# Minibinder design against a Devosia polyketide cyclase

The target is a polyketide cyclase from Devosia.

Target sequence: MYPSRTVTVAIDRPLQRVYEFLAEPANLTRWTQISVRDWHKAAAHVWQAGGIRIRFTPPNRFGILDIAVEGTQFGTQFLPARLYTNGEGCELAITLFRLDDMSEELFVSECAWIEADLQVLKTYLESLNT

Starting binder: QFSHSLNLDEISEFLRKVRKFLIRIPSGSISKEEIKEFIKNLKELIDILEKNPDSKILKGYYRIAKNYLKILEALQ

All structures here are modelled, and every effect on binding is a computational judgement of the predicted interface, not a measurement.

## Helix 1 and the target's Glu110

The starting binder is the first template, the best design so far, on which mutations are made and judged. In p.Ser12Leu + p.Arg19Tyr, the original helix 1 residues form a hydrogen bond to target Gln33 and a salt bridge to target Glu110, respectively. The variant ranks worse. It has no reliable pose, perhaps because neither polar link is preserved.

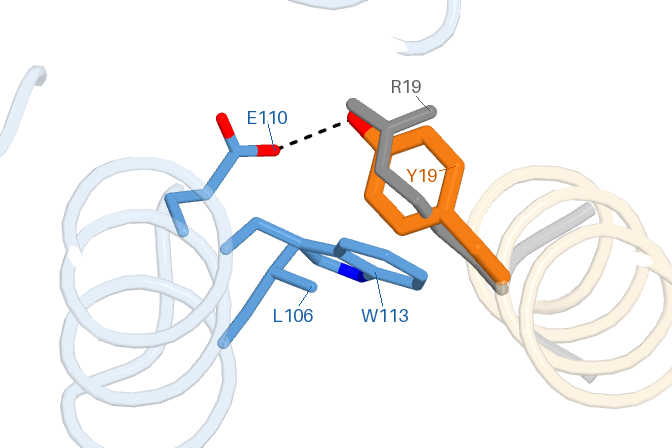
Binder p.Arg19Tyr near target Leu106, Glu110 and Trp113, with the old side chain gray, the new one orange and target residues blue. Throughout, dashed lines are the polar contacts of just the one model drawn; the text counts only contacts that most of the models share.

With p.Arg19Trp + p.Ile57Met, the same arginine changes alongside a helix 3 isoleucine resting on target Gln119 and Val120. The predicted loss is large. The model cannot place the binder confidently, and the missing charge is a plausible cause.

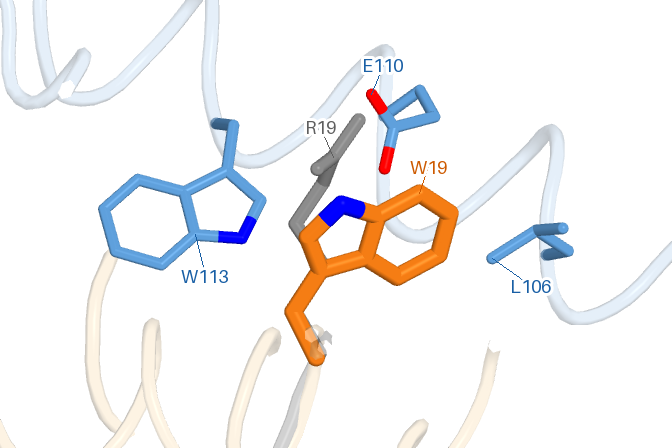
Binder p.Arg19Trp, overlaid on the template pose, near target Leu106, Glu110 and Trp113.

The variant p.Arg19Leu + p.Ile57Val puts smaller aliphatic residues at those two contacts. The calculation strongly disfavors it. Docking is again uncertain, and the recurring removal of Arg19 suggests that hydrophobic residues cannot replace a positive charge facing the target's glutamate.

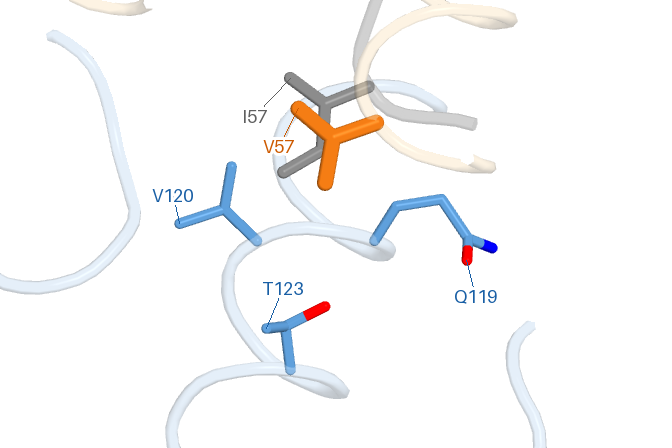
Binder p.Ile57Val near target Gln119, Val120 and Thr123.

## The ends of helices 1 and 3

In p.Arg24Leu + p.Ala74Lys, neither original residue has a stable target contact. Predicted affinity is much higher, and this becomes the template. Leu24 lies against target Ile52, while Lys74 forms a salt bridge with target Glu105. Binder Leu22 also gains a backbone hydrogen bond to target Gln73 and contact with Leu106, and binder Arg19 reaches target Trp113, although some packing by binder residues 23, 57 and 61 goes. Both mutations suit their neighbours chemically, so either could contribute.

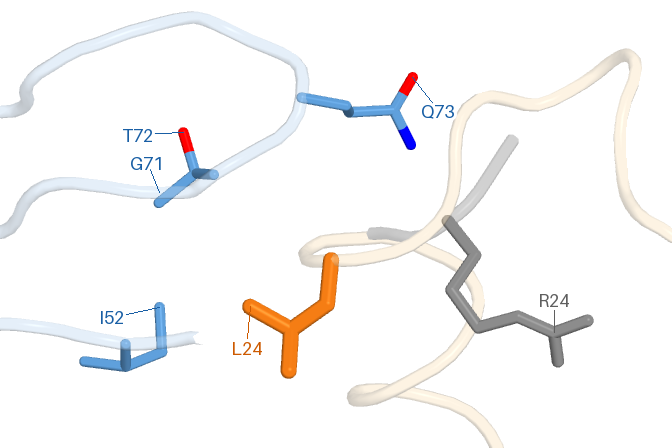
Binder p.Arg24Leu, with the old binder overlaid on the new pose, near target Ile52, Gly71, Thr72 and Gln73.

The pair p.Leu24Lys + p.Ile71Phe alters the leucine on target Ile52 and a helix 3 isoleucine on target Glu105 and Leu106. It ranks far worse. No dependable pose emerges; charge beside a hydrophobic residue and crowding by the ring are both possible explanations.

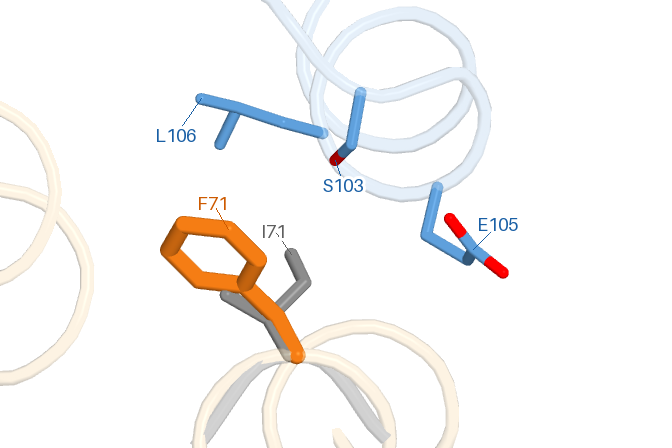
Binder p.Ile71Phe, overlaid on the template pose, near target Ser103, Glu105 and Leu106.

In p.Phe21Leu + p.Lys74Leu, the phenylalanine only grazes target Gln73, while the lysine pairs with target Glu105. The modelled interaction gets much weaker. Neither leucine holds a contact, though binder Ser12 regains its hydrogen bond to target Gln33. The lost salt bridge is the likelier cause, but Phe21 may also support the binder's fold.

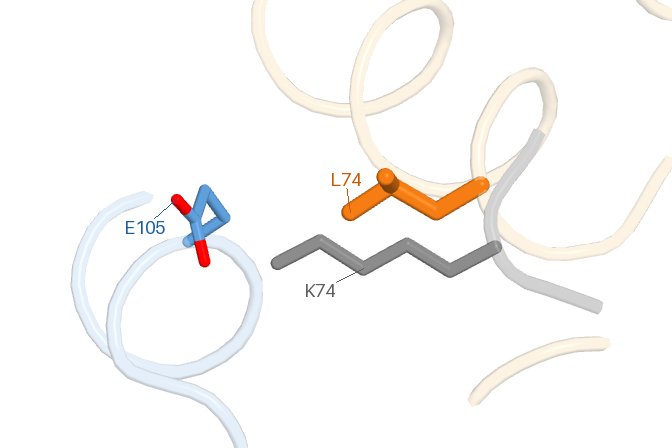
Binder p.Lys74Leu near target Glu105.

The variant p.Ser5Glu + p.Ile23Leu changes a loop serine with no lasting contact and an isoleucine nestled against target Thr72, Leu106 and Glu110, its backbone hydrogen-bonded to that of Gln73. The calculation favors it, and both mutations join the template. Leu23 keeps those contacts and adds target Phe74, while Glu5 stays unengaged, suggesting that leucine's shape fits this site better.

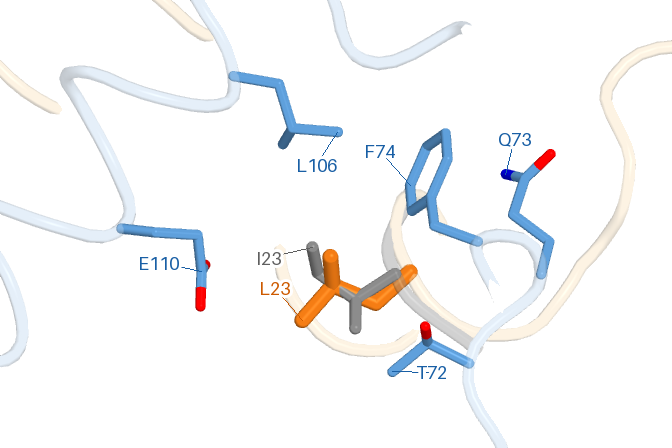
Binder p.Ile23Leu near target Thr72, Gln73, Phe74, Leu106 and Glu110.

## The face around the target's Trp113

In p.Ile64Trp + p.Asn67Tyr, the helix 3 isoleucine sits on target Ala112 and Trp113, and the asparagine touches target Glu105 and hydrogen-bonds to Ser109. The result is a large predicted loss. The pose is unreliable, possibly because the added bulk holds the helices apart.

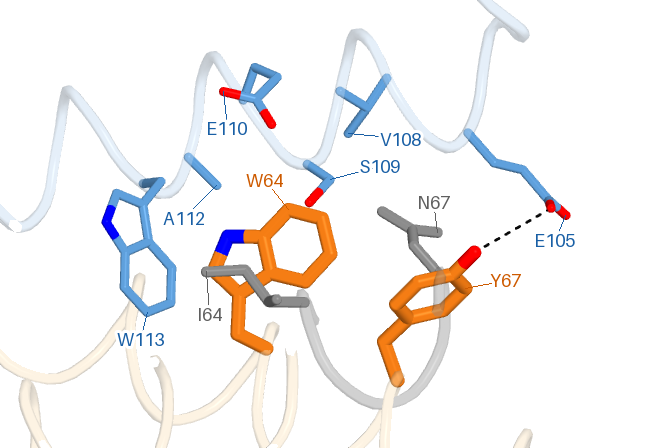
Binder p.Ile64Trp + p.Asn67Tyr near target Glu105, Ser109, Ala112 and Trp113.

The pair p.Arg16Ala + p.Gly60Leu replaces an arginine that hydrogen-bonds to target Gln33 and leans on Trp113, and a helix 3 glycine with no stable contact. It ranks better and becomes the template. Ala16 only brushes the arginine's partners, but Leu60 covers target Ala112, Glu115 and Ala116. Binder Leu24 gains target Thr72, binder Ile57 meets target Gln119, and binder Arg63 nears the like-charged target Arg5. Leu60 probably fills a gap over the small alanines and may also steady the helix.

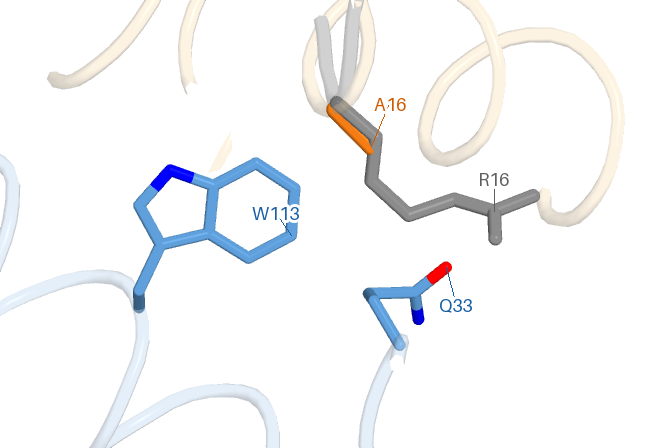
Binder p.Arg16Ala near target Gln33 and Trp113.

In p.Ser12Val + p.Glu33Lys, the serine skims target Gln33 and Trp113, and the helix 2 glutamate has no lasting target contact. Predicted affinity is about the same, so the template stays. Val12 packs against both target residues without evident benefit, and Lys33 remains uninvolved.

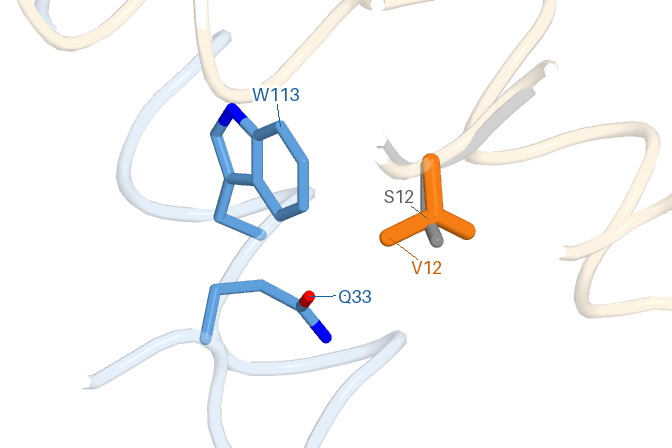
Binder p.Ser12Val near target Gln33 and Trp113.

## Along helix 3 and across to helix 1

The variant p.Gln1Gly + p.Ile57Leu changes the unengaged N-terminal residue and the isoleucine on target Gln119. Its ranking hardly moves. Gly1 stays free and Leu57 shifts to target Ala116 and Val120, apparently an even trade.

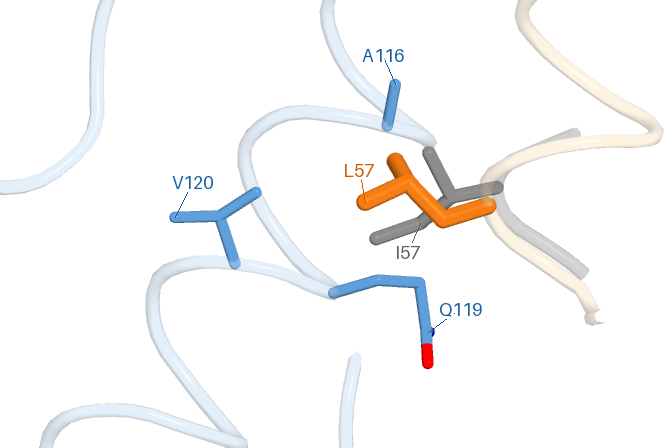
Binder p.Ile57Leu near target Ala116, Gln119 and Val120.

In p.Ile25Asn + p.Arg63Val, the loop isoleucine grazes target Gln73 and the arginine lies near target Arg5. The calculation shows no clear preference. Asn25 is equally marginal, and Val63 just reaches target Val108. Any relief of charge repulsion may be offset, since binder Leu24 leaves target Thr72 and binder Asn67 loses its hydrogen bond.

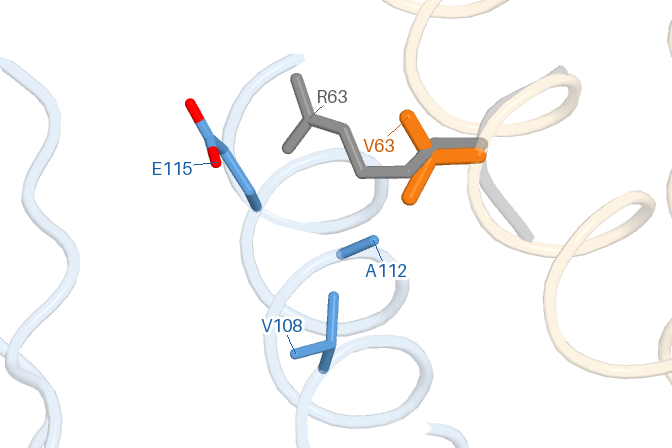
Binder p.Arg63Val near target Val108, Ala112 and Glu115.

The pair p.Ile57Val + p.Ile71Leu alters the contact with target Gln119 and that with target Glu105 and Leu106. The modelled interaction is essentially unchanged. Leu71 keeps the same partners, while Val57 only skims target Ala116 and Gln119. This tolerance of valine points to Arg19 as the cause of the earlier loss with p.Arg19Leu + p.Ile57Val, though the template differed.

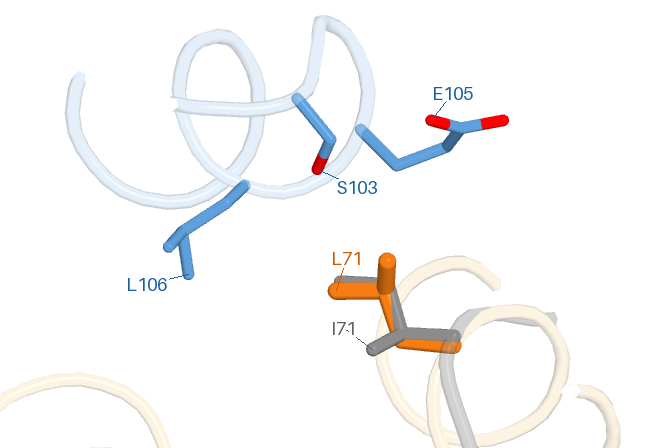
Binder p.Ile71Leu near target Ser103, Glu105 and Leu106.

In p.Arg19Lys + p.Lys56Ser, the arginine bridges to target Glu110 and lies on Trp113, and the lysine rests on target Gln119. The variant ranks level with the template. Ser56 makes no stable contact, and Lys19 keeps the tryptophan but not the salt bridge. A long, positive side chain at 19 thus seems to matter more than that exact pairing.

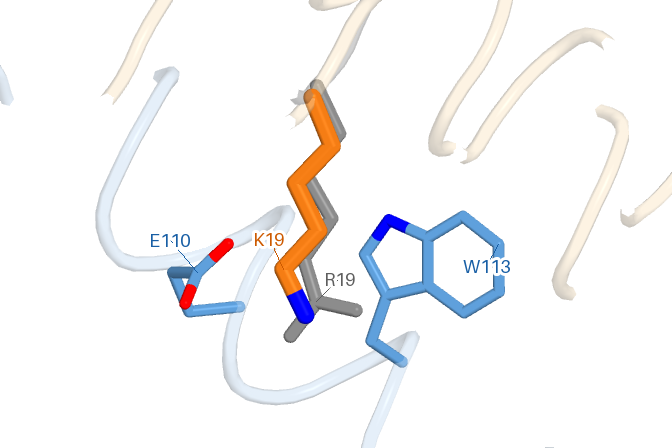
Binder p.Arg19Lys near target Glu110 and Trp113.

The variant p.His4Asp + p.Asn67Phe changes an unengaged loop histidine and the asparagine contacting target Glu105 and Ser109. There is no clear predicted gain or loss. Asp4 stays free, while Phe67 trades the hydrogen bond for packing on target Glu105 and Val108. Since a ring fits here, Trp64 is the likelier cause of the loss with p.Ile64Trp + p.Asn67Tyr.

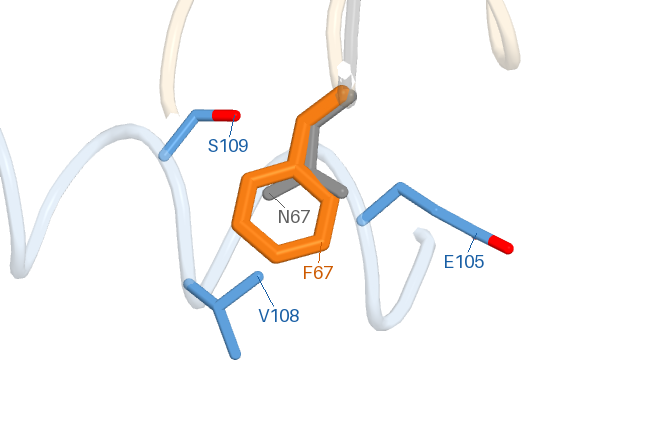
Binder p.Asn67Phe near target Glu105, Val108 and Ser109.

In p.Leu60Ala + p.Tyr61Arg, the leucine covers target Ala112, Glu115 and Ala116, and the tyrosine brushes target Trp113 and Ala116. Predicted affinity is lower. Arg61 lies on the tryptophan, but Ala60 hardly reaches the target alanines and binder Ile57 leaves target Gln119. The gap at 60 probably reopens, though Arg61 may share the cost.

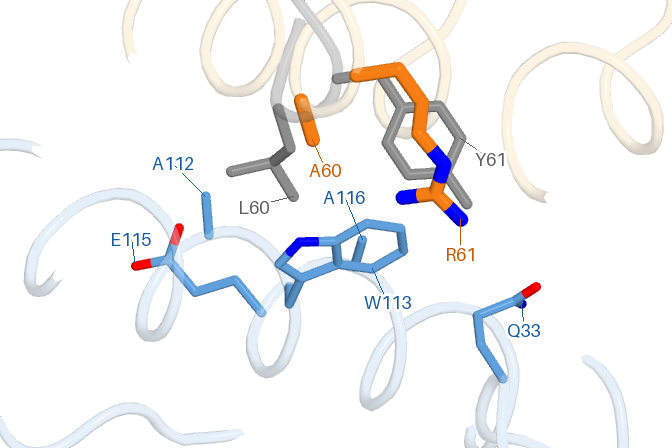
Binder p.Leu60Ala + p.Tyr61Arg near target Ala112, Trp113, Glu115 and Ala116.

The pair p.Arg19Gln + p.Leu23Glu replaces the arginine on target Glu110 and Trp113 and the leucine among target Thr72, Phe74, Leu106 and Glu110. It is strongly disfavored by the calculation. No trustworthy pose results, plausibly because a positive charge leaves and a negative one arrives beside the target's glutamate.

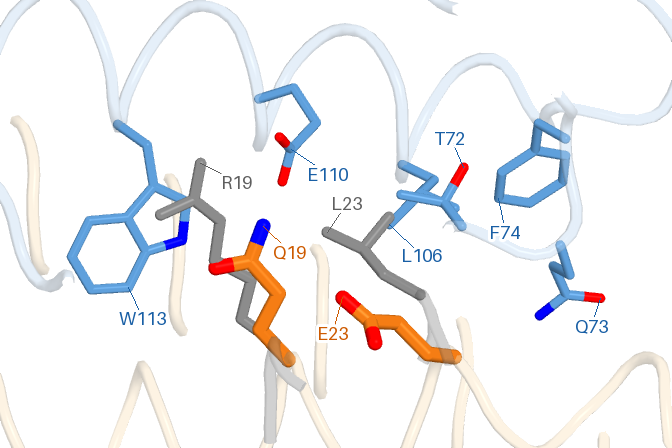
Binder p.Arg19Gln + p.Leu23Glu, overlaid on the template pose, near target Phe74, Leu106, Glu110 and Trp113.

In p.Ala16Glu + p.Asn67Leu, the alanine grazes target Gln33 and Trp113, and the asparagine touches target Glu105 and hydrogen-bonds to Ser109. Predicted affinity holds steady, and the template is kept. Glu16 meets target Gln33, while Leu67 lies across target Glu105, Val108 and Ser109, again suggesting that packing can replace the hydrogen bond.

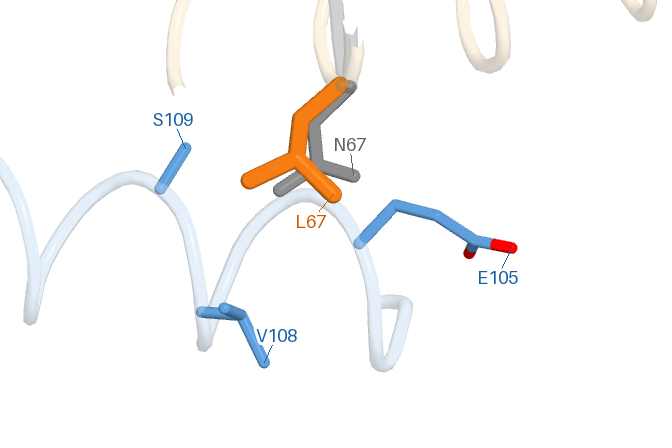
Binder p.Asn67Leu near target Glu105, Val108 and Ser109.

The variant p.Leu23Glu + p.Tyr68Glu changes the leucine beside target Phe74 and Leu106 and a helix 3 tyrosine that rests on target Ser109 and hydrogen-bonds to Trp113. The modelled interaction gets far weaker. Glu23 only grazes target Gln73, Glu68 scarcely reaches the tyrosine's partners, and binder Leu22 and Leu24 lose their contacts with target Gln73, Leu106 and Ile52. Acidic side chains probably suit this partly hydrophobic, already acidic surface poorly, though neither mutation is tested alone.

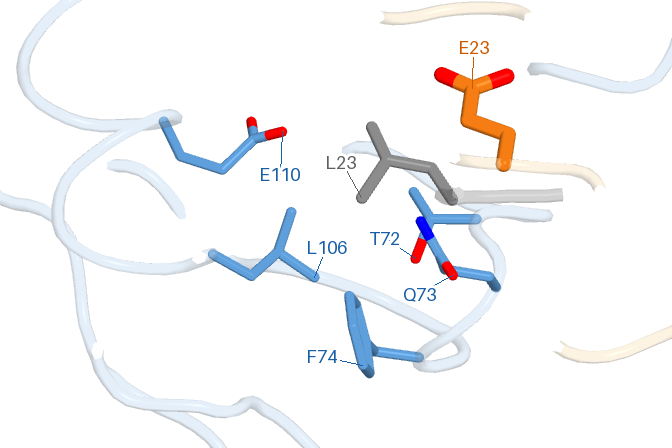
Binder p.Leu23Glu near target Thr72, Gln73, Phe74, Leu106 and Glu110.

## The overall interface

The best design carries p.Ser5Glu + p.Arg16Ala + p.Ile23Leu + p.Arg24Leu + p.Gly60Leu + p.Ala74Lys. It ranks far better than the starting binder, and its interface is predicted with confidence.

Final binder: QFSHELNLDEISEFLAKVRKFLLLIPSGSISKEEIKEFIKNLKELIDILEKNPDSKILKLYYRIAKNYLKILEKLQ

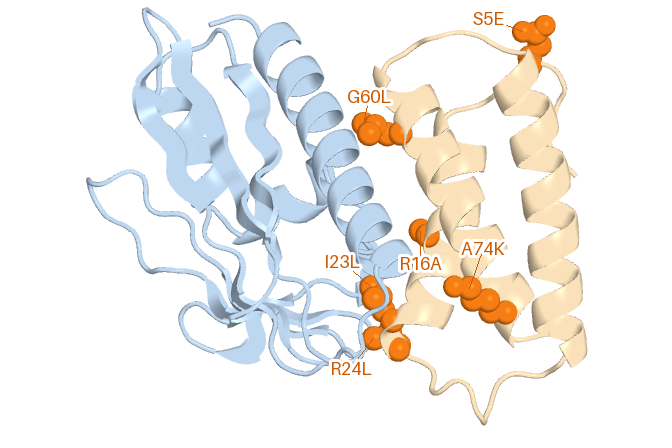
The final complex, with the target pale blue, the binder pale orange and side chains that differ from the start as orange spheres.

The predictions favor hydrophobic packing along the target helix from Glu105 to Gln119 and the nearby loop, with positive charges facing the target's glutamates. Because mutations come in pairs, the preferences at single positions are inferences.

On binder helix 1, the model favors arginine or lysine at 19, near target Glu110 and Trp113, with Leu15 also on the tryptophan. Leucines at 22, 23 and 24 cover target Leu106, Phe74, Thr72 and Ile52, and the backbone at 22 and 23 hydrogen-bonds to target Gln73.

On binder helix 3, it favors Leu60 and Ile64 over the target's alanines, Tyr68 at target Ser109 and Trp113, isoleucine or leucine at 71, and Lys74 opposite target Glu105. Binder positions 12, 16, 56, 57, 63 and 67 are more forgiving.

The changes to avoid, by these predictions, are uncharged residues at 19 or 74, glutamate at 23 or 68, positive charge at 24, a small residue at 60, and large rings at 64 or 71.